The starting design is a 94-residue minibinder that lays two of its helices, the first and the fourth, against a largely helical surface. That surface belongs to a kinesin light chain-like protein from Astrocoeniina, and the sequence here may be just one domain of it.

Target: MGDLKKAKHCHERALDVRLEKLGPEHVNVAVSYNNLGLVHQHQGDLKQAKDYHERALDVRLKKLEPEHVDVPSSYNNLGTVHEQLGDLKQAKDCHERALDVRLKKLGPEHVDVPISYNNLGVVHKQLAG

Starting design: SELEEEIREQVEEMIEMIAEIIKGKKGAEEFEEKLREALREADSLKEALEDMLDIIKEIRKELGLIGSRKLNIAFLLVENTKDLAEELEELEDD

Predicted structure:
């Protein structure tokens, strides 16, 4: 009950400070969007979570190299939100993009790779059934 | 600062979240105490959060929670809050 209410407030304040000090296209603003997406996801506010994660991904794609580790993190977060919304085709696409970058940049033995395979497995089960 | 206090309160909230995720598993109370000790013993919020990330990695492995969506959310929030704490020190400009 009231889970993550303090976290939400903190990251809303952080977003305000970052927007004021750094501007709307700074990568740390994307981190704030990502955090708010995670909080809303935990609270079950999936449409708001999707919006925040899309904003984070948009900034990250503009300001970071496509193979930066934060890019697959945003795809993973979006994929999980799409899965929860029932958008299984979009969830699969997001998780495949995250896995592809993780394999190329981190290698098949990195701890994040099994996370991506597990996420794809969950989506494949839901698509099959 | 006011934001630093809010971060500390958020960290306490995240420890409660993690404790609920692992409740009932063997060793859960010991991991919860490790998390609370990390916050209590650290010289800074950044150090506390760094220690918490290591503890969450241990939780994933030892309690079989690598695929846990809730624990992954907790890990990412802790990681990003550590970066926020570090950034705020830089933004406050000495």
């Amino acid at each position: 009950m009231g889970d993550l209410k303090k976290a939400k407030h903190c990251h809303e304040r952080a977003l305000d400070v970052r927007l004021e000090k750094l501007g709307p296209e700074h990568v740390n603003v994307a981190v704030s969007y990502n955090n708010l997406g995670l909080v809303h996801q935990h609270q079950g506010d999936l449409k708001q979570a999707k919006d925040y994660h899309e904003r984070a991904l948009d900034v990250r794609l503009k300001k970071l190299e496509p193979e930066h580790v934060d890019v697959p993190s945003s795809y993973n977060n979006l994929g999980t939100v799409h899965e929860q919304l029932g958008d299984l085709k979009q969830a699969k696409d997001c998780h495949e993009r995250a896995l592809d970058v993780r394999l190329k940049k981190l290698g098949p033995e990195h701890v994040d790779v099994p996370i991506s395979y597990n996420n794809l497995g969950v989506v494949h089960k839901q698509l099959a059934g | 600062s006011e934001l630093e206090e809010e971060i500390r309160e958020q960290v306490e909230e995240m420890i409660e979240m993690i404790a609920e995720i692992i409740k009932g598993k063997k060793g859960a109370e010991e991991f919860e105490e490790k998390l609370r000790e990390a916050l209590r013993e650290a010289d800074s919020l950044k150090e506390a959060l760094e220690d918490m990330l290591d503890i969450i990695k241990e939780i994933r492995k030892e309690l079989g929670l690598i695929g846990s969506r809730k624990l992954n959310i907790a890990f990412l929030l802790v990681e990003n809050t550590k970066d926020l704490a570090e950034e705020l020190e830089e933004l406050e400009d000495d």

All structures and outcomes here are computed, and none has been measured in a lab.

On binder helix 1, E6, Q10, E13 and M17 mostly face the target's N-terminal stretch. On helix 4, I73, L76 and L77 gather around target L38, while R69 and E87 form salt bridges on either side. Each variant is built on the best design so far, the baseline, and compared with it.

What happens with N80->P and T81->V together in helix 4? Binder N80 rests against target V31 and hydrogen-bonds to target N35, while T81 only grazes target H11.

Prediction: The variant comes out behind, and the model cannot place it reliably. Proline removes the side-chain amide and tends to disrupt helices, which makes it a plausible culprit, but the two substitutions are not tested separately.

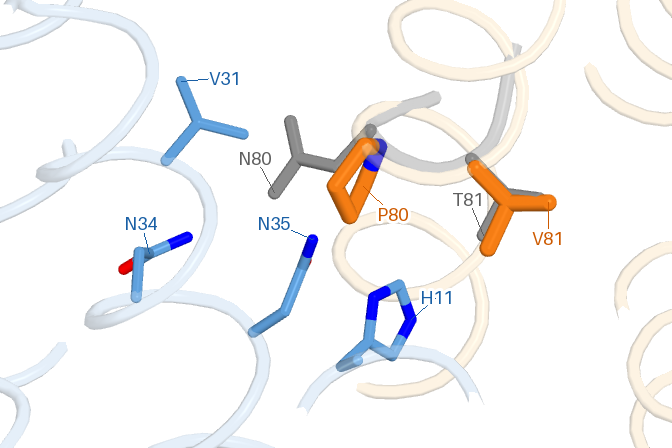
N80->P and T81->V laid onto the earlier design's pose, with old side chains in gray, new ones in orange, and target H11, V31, N34 and N35 in blue. Throughout, dashed lines are the polar contacts of just the one model drawn; the text follows the consensus of the predictions, so the two can differ.

How does L76->F fare? This helix 4 leucine lies against target L38.

Prediction: The variant is about level with the baseline, so leucine stays. The phenylalanine only brushes target N35 and L38, suggesting that its extra bulk adds little useful packing.

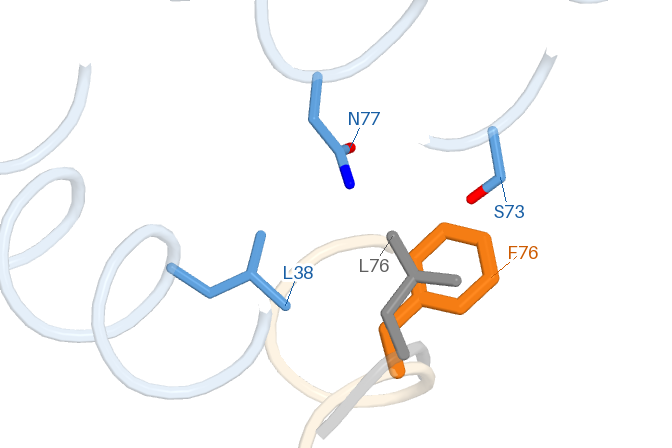
L76->F beside target L38, S73 and N77.

What does reversing a charge with E79->K do? The glutamate, on helix 4, has no lasting contact with the target.

Prediction: The modelled interface improves, and K79 joins the baseline. The lysine finds no steady partner either, so contacts do not explain the gain. A shift in the binder's overall charge is one possibility.

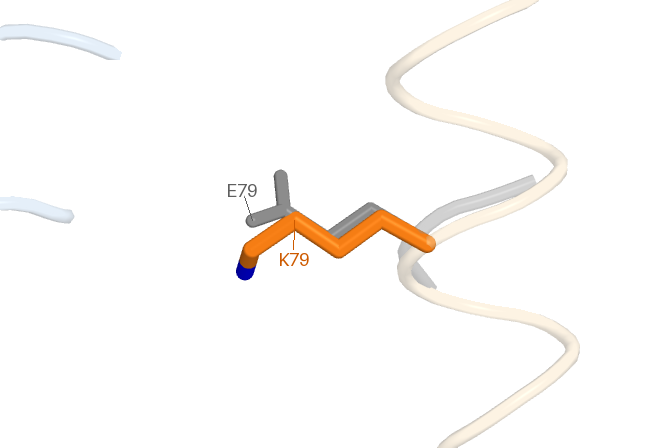
E79->K, with no target residue near enough to draw.

What if L77->G removes a side chain from helix 4? The leucine sits against target N35 and L38.

Prediction: This variant falls far behind, with no dependable binding pose. Glycine probably both empties a hydrophobic contact and loosens the helix that presents it.

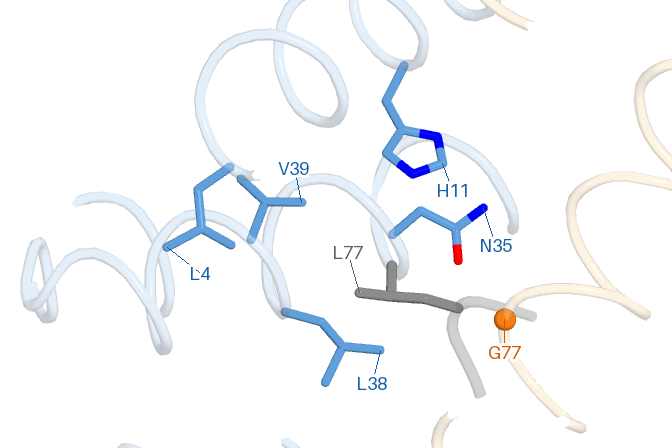
L77->G among target L4, H11, N35, L38 and V39.

How does helix 1 respond to Q10->L? The glutamine touches target A7 and H11 and hydrogen-bonds to the histidine.

Prediction: The modelled interface deteriorates. Leucine contacts target A7, C10 and H11, and binder I73 picks up target Q41, but the hydrogen bond is gone. Nonpolar contact apparently does not make up for it.

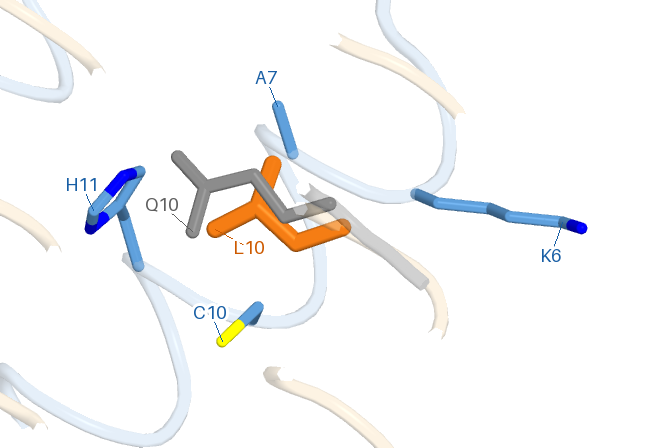
Q10->L near target K6, A7, C10 and H11.

What about L77->F, which puts an aromatic ring where the binder's leucine meets target N35 and L38?

Prediction: It comes out behind. The ring contacts target L4, L38 and V39, while binder R69 loses touch with target T80. A larger side chain may disturb the way helix 4 is seated.

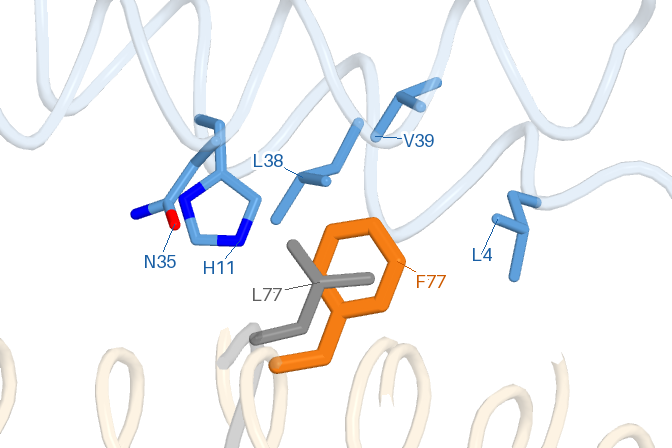
L77->F with target L4, H11, N35, L38 and V39.

What follows from E13->A in helix 1? The glutamate lies against target L4 and K6 and hydrogen-bonds to the target backbone from L4 through A7, though it is also near the target's negatively charged D3.

Prediction: The modelled interface deteriorates sharply, and no trustworthy pose emerges. The glutamate likely caps the start of a target helix, where backbone NH groups need acceptors. Alanine offers none.

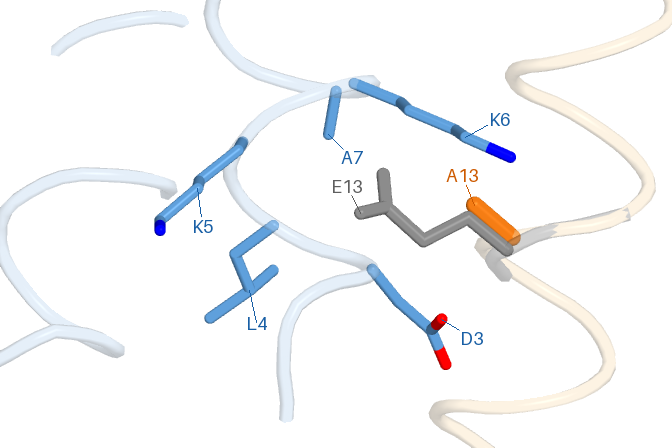
E13->A facing target D3, L4, K5, K6 and A7.

And E13->D, which keeps the charge beside that same stretch of target backbone but shortens the side chain?

Prediction: Aspartate comes out behind the baseline. It still touches target L4 and K6 and bonds to the backbone of K5 and K6, but loses the bonds to L4 and A7. Reach seems to matter as well as charge.

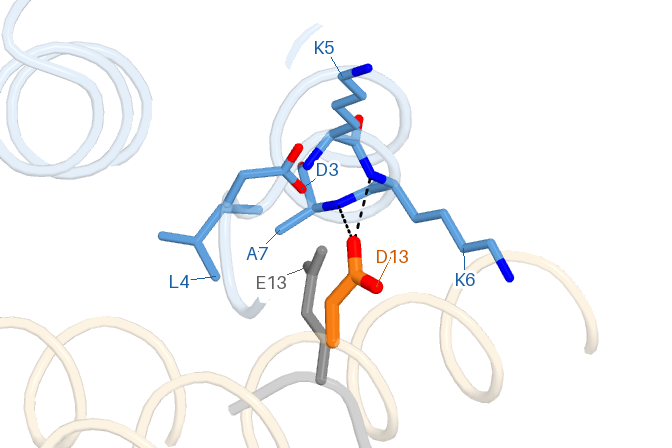
E13->D facing target residues D3 through A7.

What is the effect of pairing L3->R in helix 1 with L77->N in helix 4? Binder L3 skims target C10 and R13, and L77 leans on target N35 and L38.

Prediction: The pair lands far behind, without a reliable placement. Asparagine may be a poor match for a largely nonpolar patch, and the new arginine may repel target R13. Their shares of the loss are unknown.

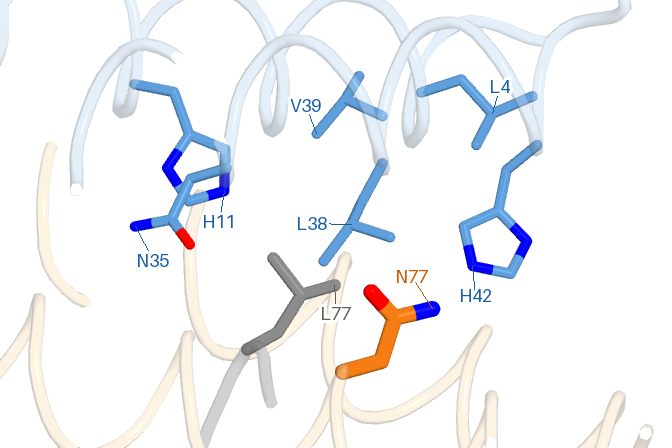
L77->N amid target L4, H11, N35, L38, V39 and H42.

What does L3->I do on its own? It changes the branching of the binder residue that lightly touches target C10 and R13.

Prediction: The modelled interface deteriorates. Isoleucine holds no steady contact with the target, perhaps because branching next to the backbone points its bulk elsewhere.

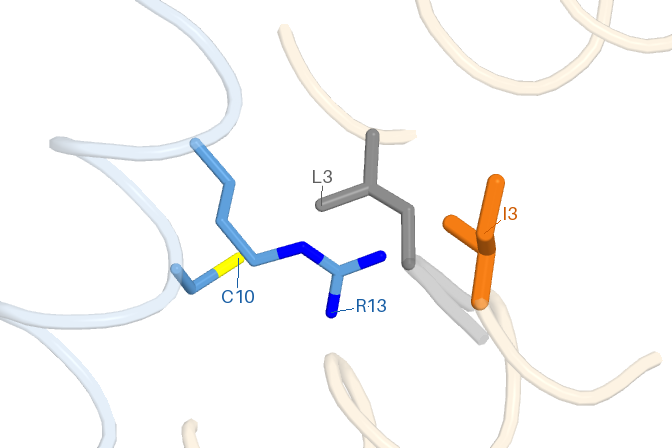
L3->I next to target C10 and R13.

How does E87->Q play out? This helix 4 glutamate forms a salt bridge with target R18.

Prediction: The variant trails by a wide margin, and its position on the target becomes uncertain. Glutamine is similar in size but neutral, which points to the lost charge pair as the cause.

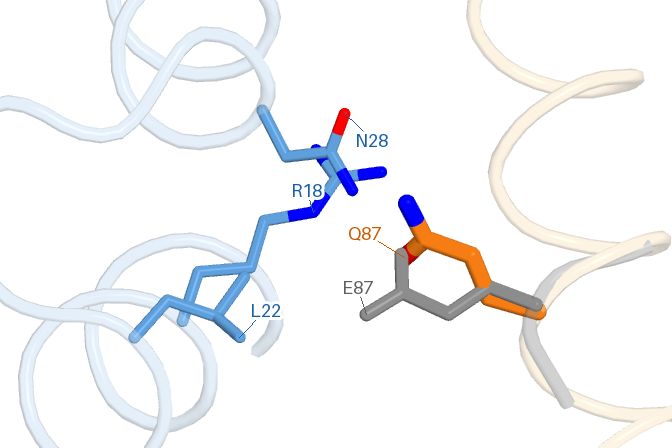
E87->Q laid onto the earlier design's pose, with target R18, L22 and N28.

What comes of E6->L in helix 1? In the baseline, this glutamate lies along target H9 and R13 and hydrogen-bonds to H9.

Prediction: The variant comes out far ahead and becomes the baseline. Leucine nestles against target H9, C10 and R13. Binder L3 now settles on target R13 and A14, and I73 reaches target Q41, although R69 loses a hydrogen bond to target N119. This face of the target helix seems to welcome a hydrophobic partner, as even arginine offers a nonpolar stem.

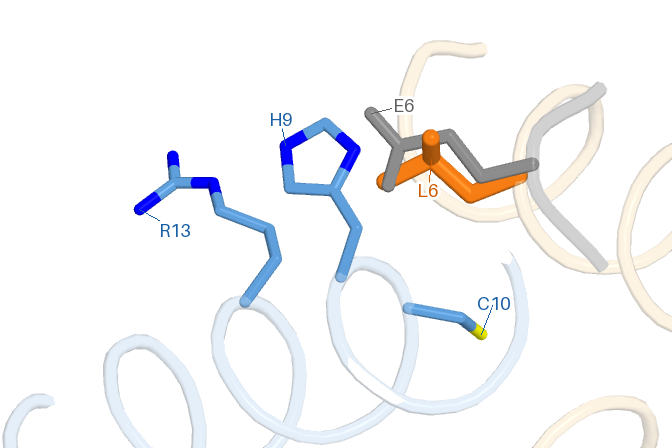
E6->L against target H9, C10 and R13.

One helical turn away, what about E2->V? The binder's glutamate here makes a salt bridge with target R13.

Prediction: The result is essentially a tie, and E2 is kept. Valine makes no lasting target contact, so this salt bridge probably contributes little.

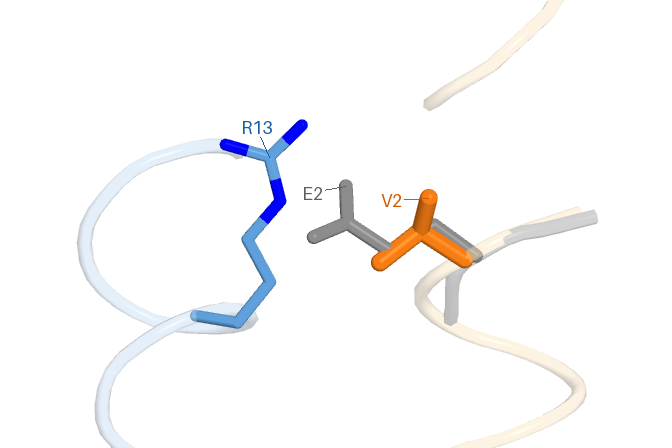
E2->V near target R13.

What happens when E13->M is combined with N80->S? Binder E13 hydrogen-bonds to the backbone of target K5, K6 and A7, while N80 touches target V31 and bonds to target N35.

Prediction: The modelled interface deteriorates badly, leaving no convincing pose. Methionine cannot replace the carboxylate's hydrogen bonds, in line with the earlier changes at position 13, but the shorter serine may also contribute.

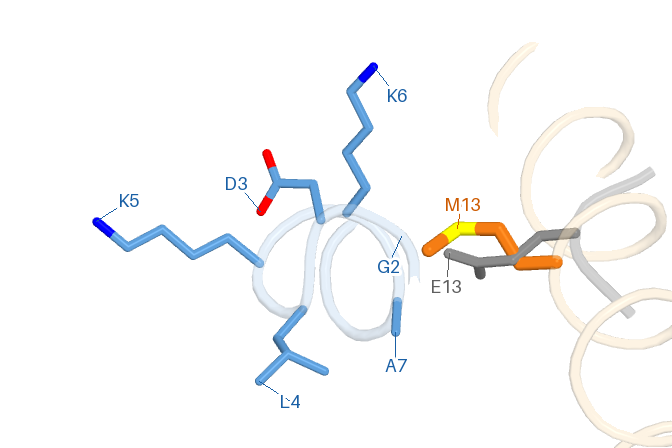
E13->M alongside target residues G2 through A7.

How does N80->T alone compare? It replaces the helix 4 amide that meets target V31 and N35 with a hydroxyl-bearing side chain.

Prediction: Threonine comes out behind. It keeps both neighbours and the hydrogen bond to target N35, so the contacts do not account for the drop.

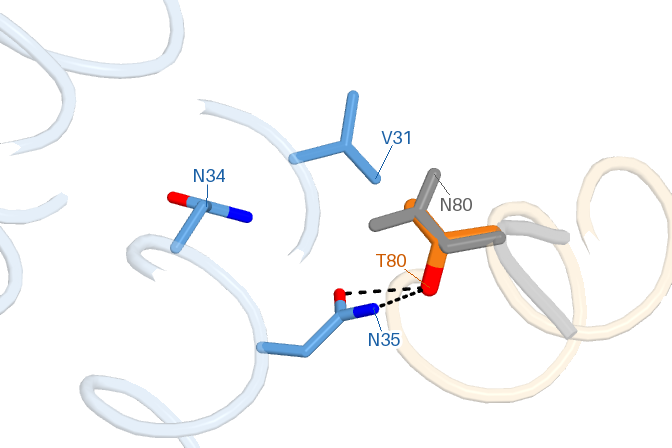
N80->T with target V31, N34 and N35.

What does the longer, more flexible side chain of L3->M bring? Binder L3 now rests on target R13 and A14.

Prediction: The modelled interface deteriorates. Methionine keeps both contacts, and binder E13 gains a bond to the backbone of target L4. However, binder I73, E87 and L91 lose contacts with target Q41, N28 and V17, respectively, which may reflect a shift of helix 4.

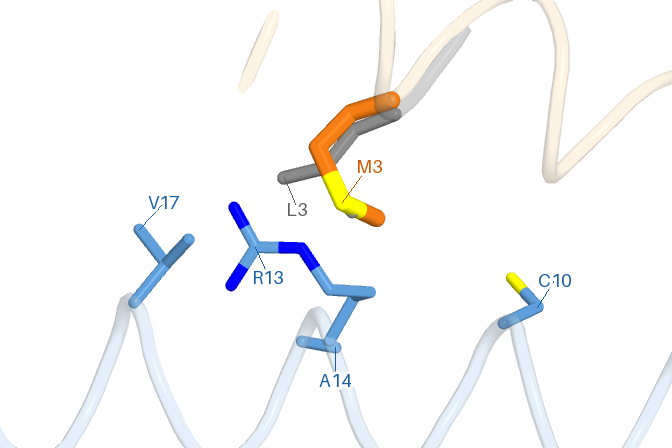
L3->M beside target C10, R13, A14 and V17.

What about E5->D in helix 1 together with L76->Q in helix 4? Binder E5 has no regular partner on the target, and L76 touches target L38.

Prediction: The pair comes out ahead, and both substitutions enter the baseline. Q76 keeps the contact with L38 and adds hydrogen bonds to target N34, S73 and N77, while D5 stays unengaged. Satisfying that polar cluster is a plausible explanation, though no variant isolates either substitution.

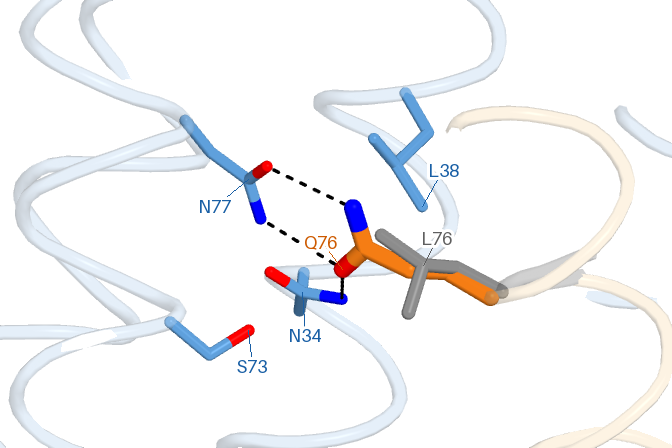
L76->Q among target N34, L38, S73 and N77.

How do L77->F and L91->I fare together on helix 4? Binder L77 now contacts target N35, L38 and V39, and L91 lies against target V17 and R18.

Prediction: The variant ends up far behind. F77 additionally reaches target L4 and H11, while I91 just grazes target V17. Binder I66, N72 and E87 gain packing against target P114, I115 and R18, respectively, but M17 loses target L4 and H42, and I73 loses target L38. The ring may be displacing its neighbours, consistent with its earlier setback, and weaker packing at position 91 could add to the cost.

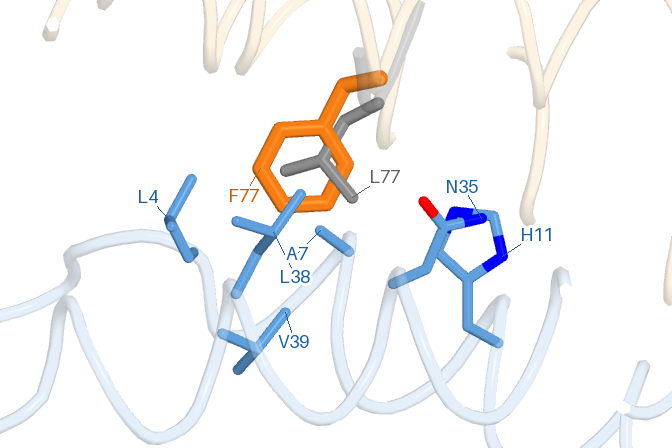
L77->F surrounded by target L4, A7, H11, N35, L38 and V39.

The best design overall carries E5->D, E6->L, L76->Q and E79->K. It comes out far ahead of the starting design in the prediction, and its interface is modelled with confidence.

Final design: SELEDLIREQVEEMIEMIAEIIKGKKGAEEFEEKLREALREADSLKEALEDMLDIIKEIRKELGLIGSRKLNIAFQLVKNTKDLAEELEELEDD

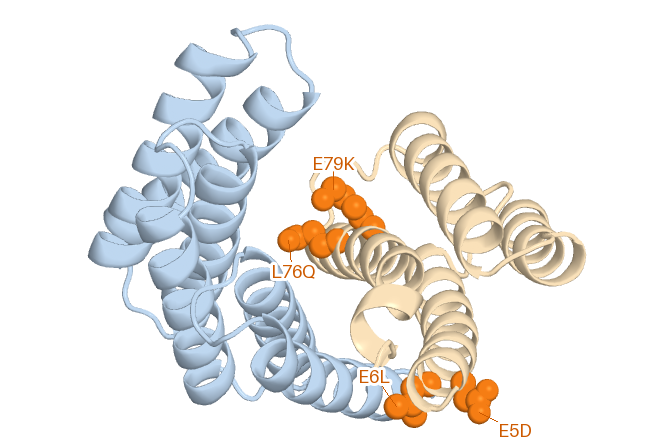
The final complex, with the target in pale blue, the binder in pale orange, and side chains that differ from the start as orange spheres.

So what does this target want from a binder? On helix 1, the predictions favor leucines at positions 3 and 6 against the target surface from H9 to A14, a glutamine at 10 to hydrogen-bond with target H11, and a glutamate at 13 long enough to reach the backbone around target K5 to A7. On helix 4, they favor a leucine at 77 against target L38 and V39, an asparagine at 80 beside target N35, and a negative charge at 87 opposite target R18. Glutamine at 76 appears to suit target N34, S73 and N77, though it is only tested alongside D5, and lysine at 79 is favored without any steady contact.

The predictions argue against shortening or neutralizing binder E13, removing the charge of E87, giving up the amide of Q10 or N80, and swapping L3 for isoleucine or methionine. At binder position 77, they disfavor both emptying the site and filling it with an aromatic ring, so fit seems to count for more than touching extra target residues.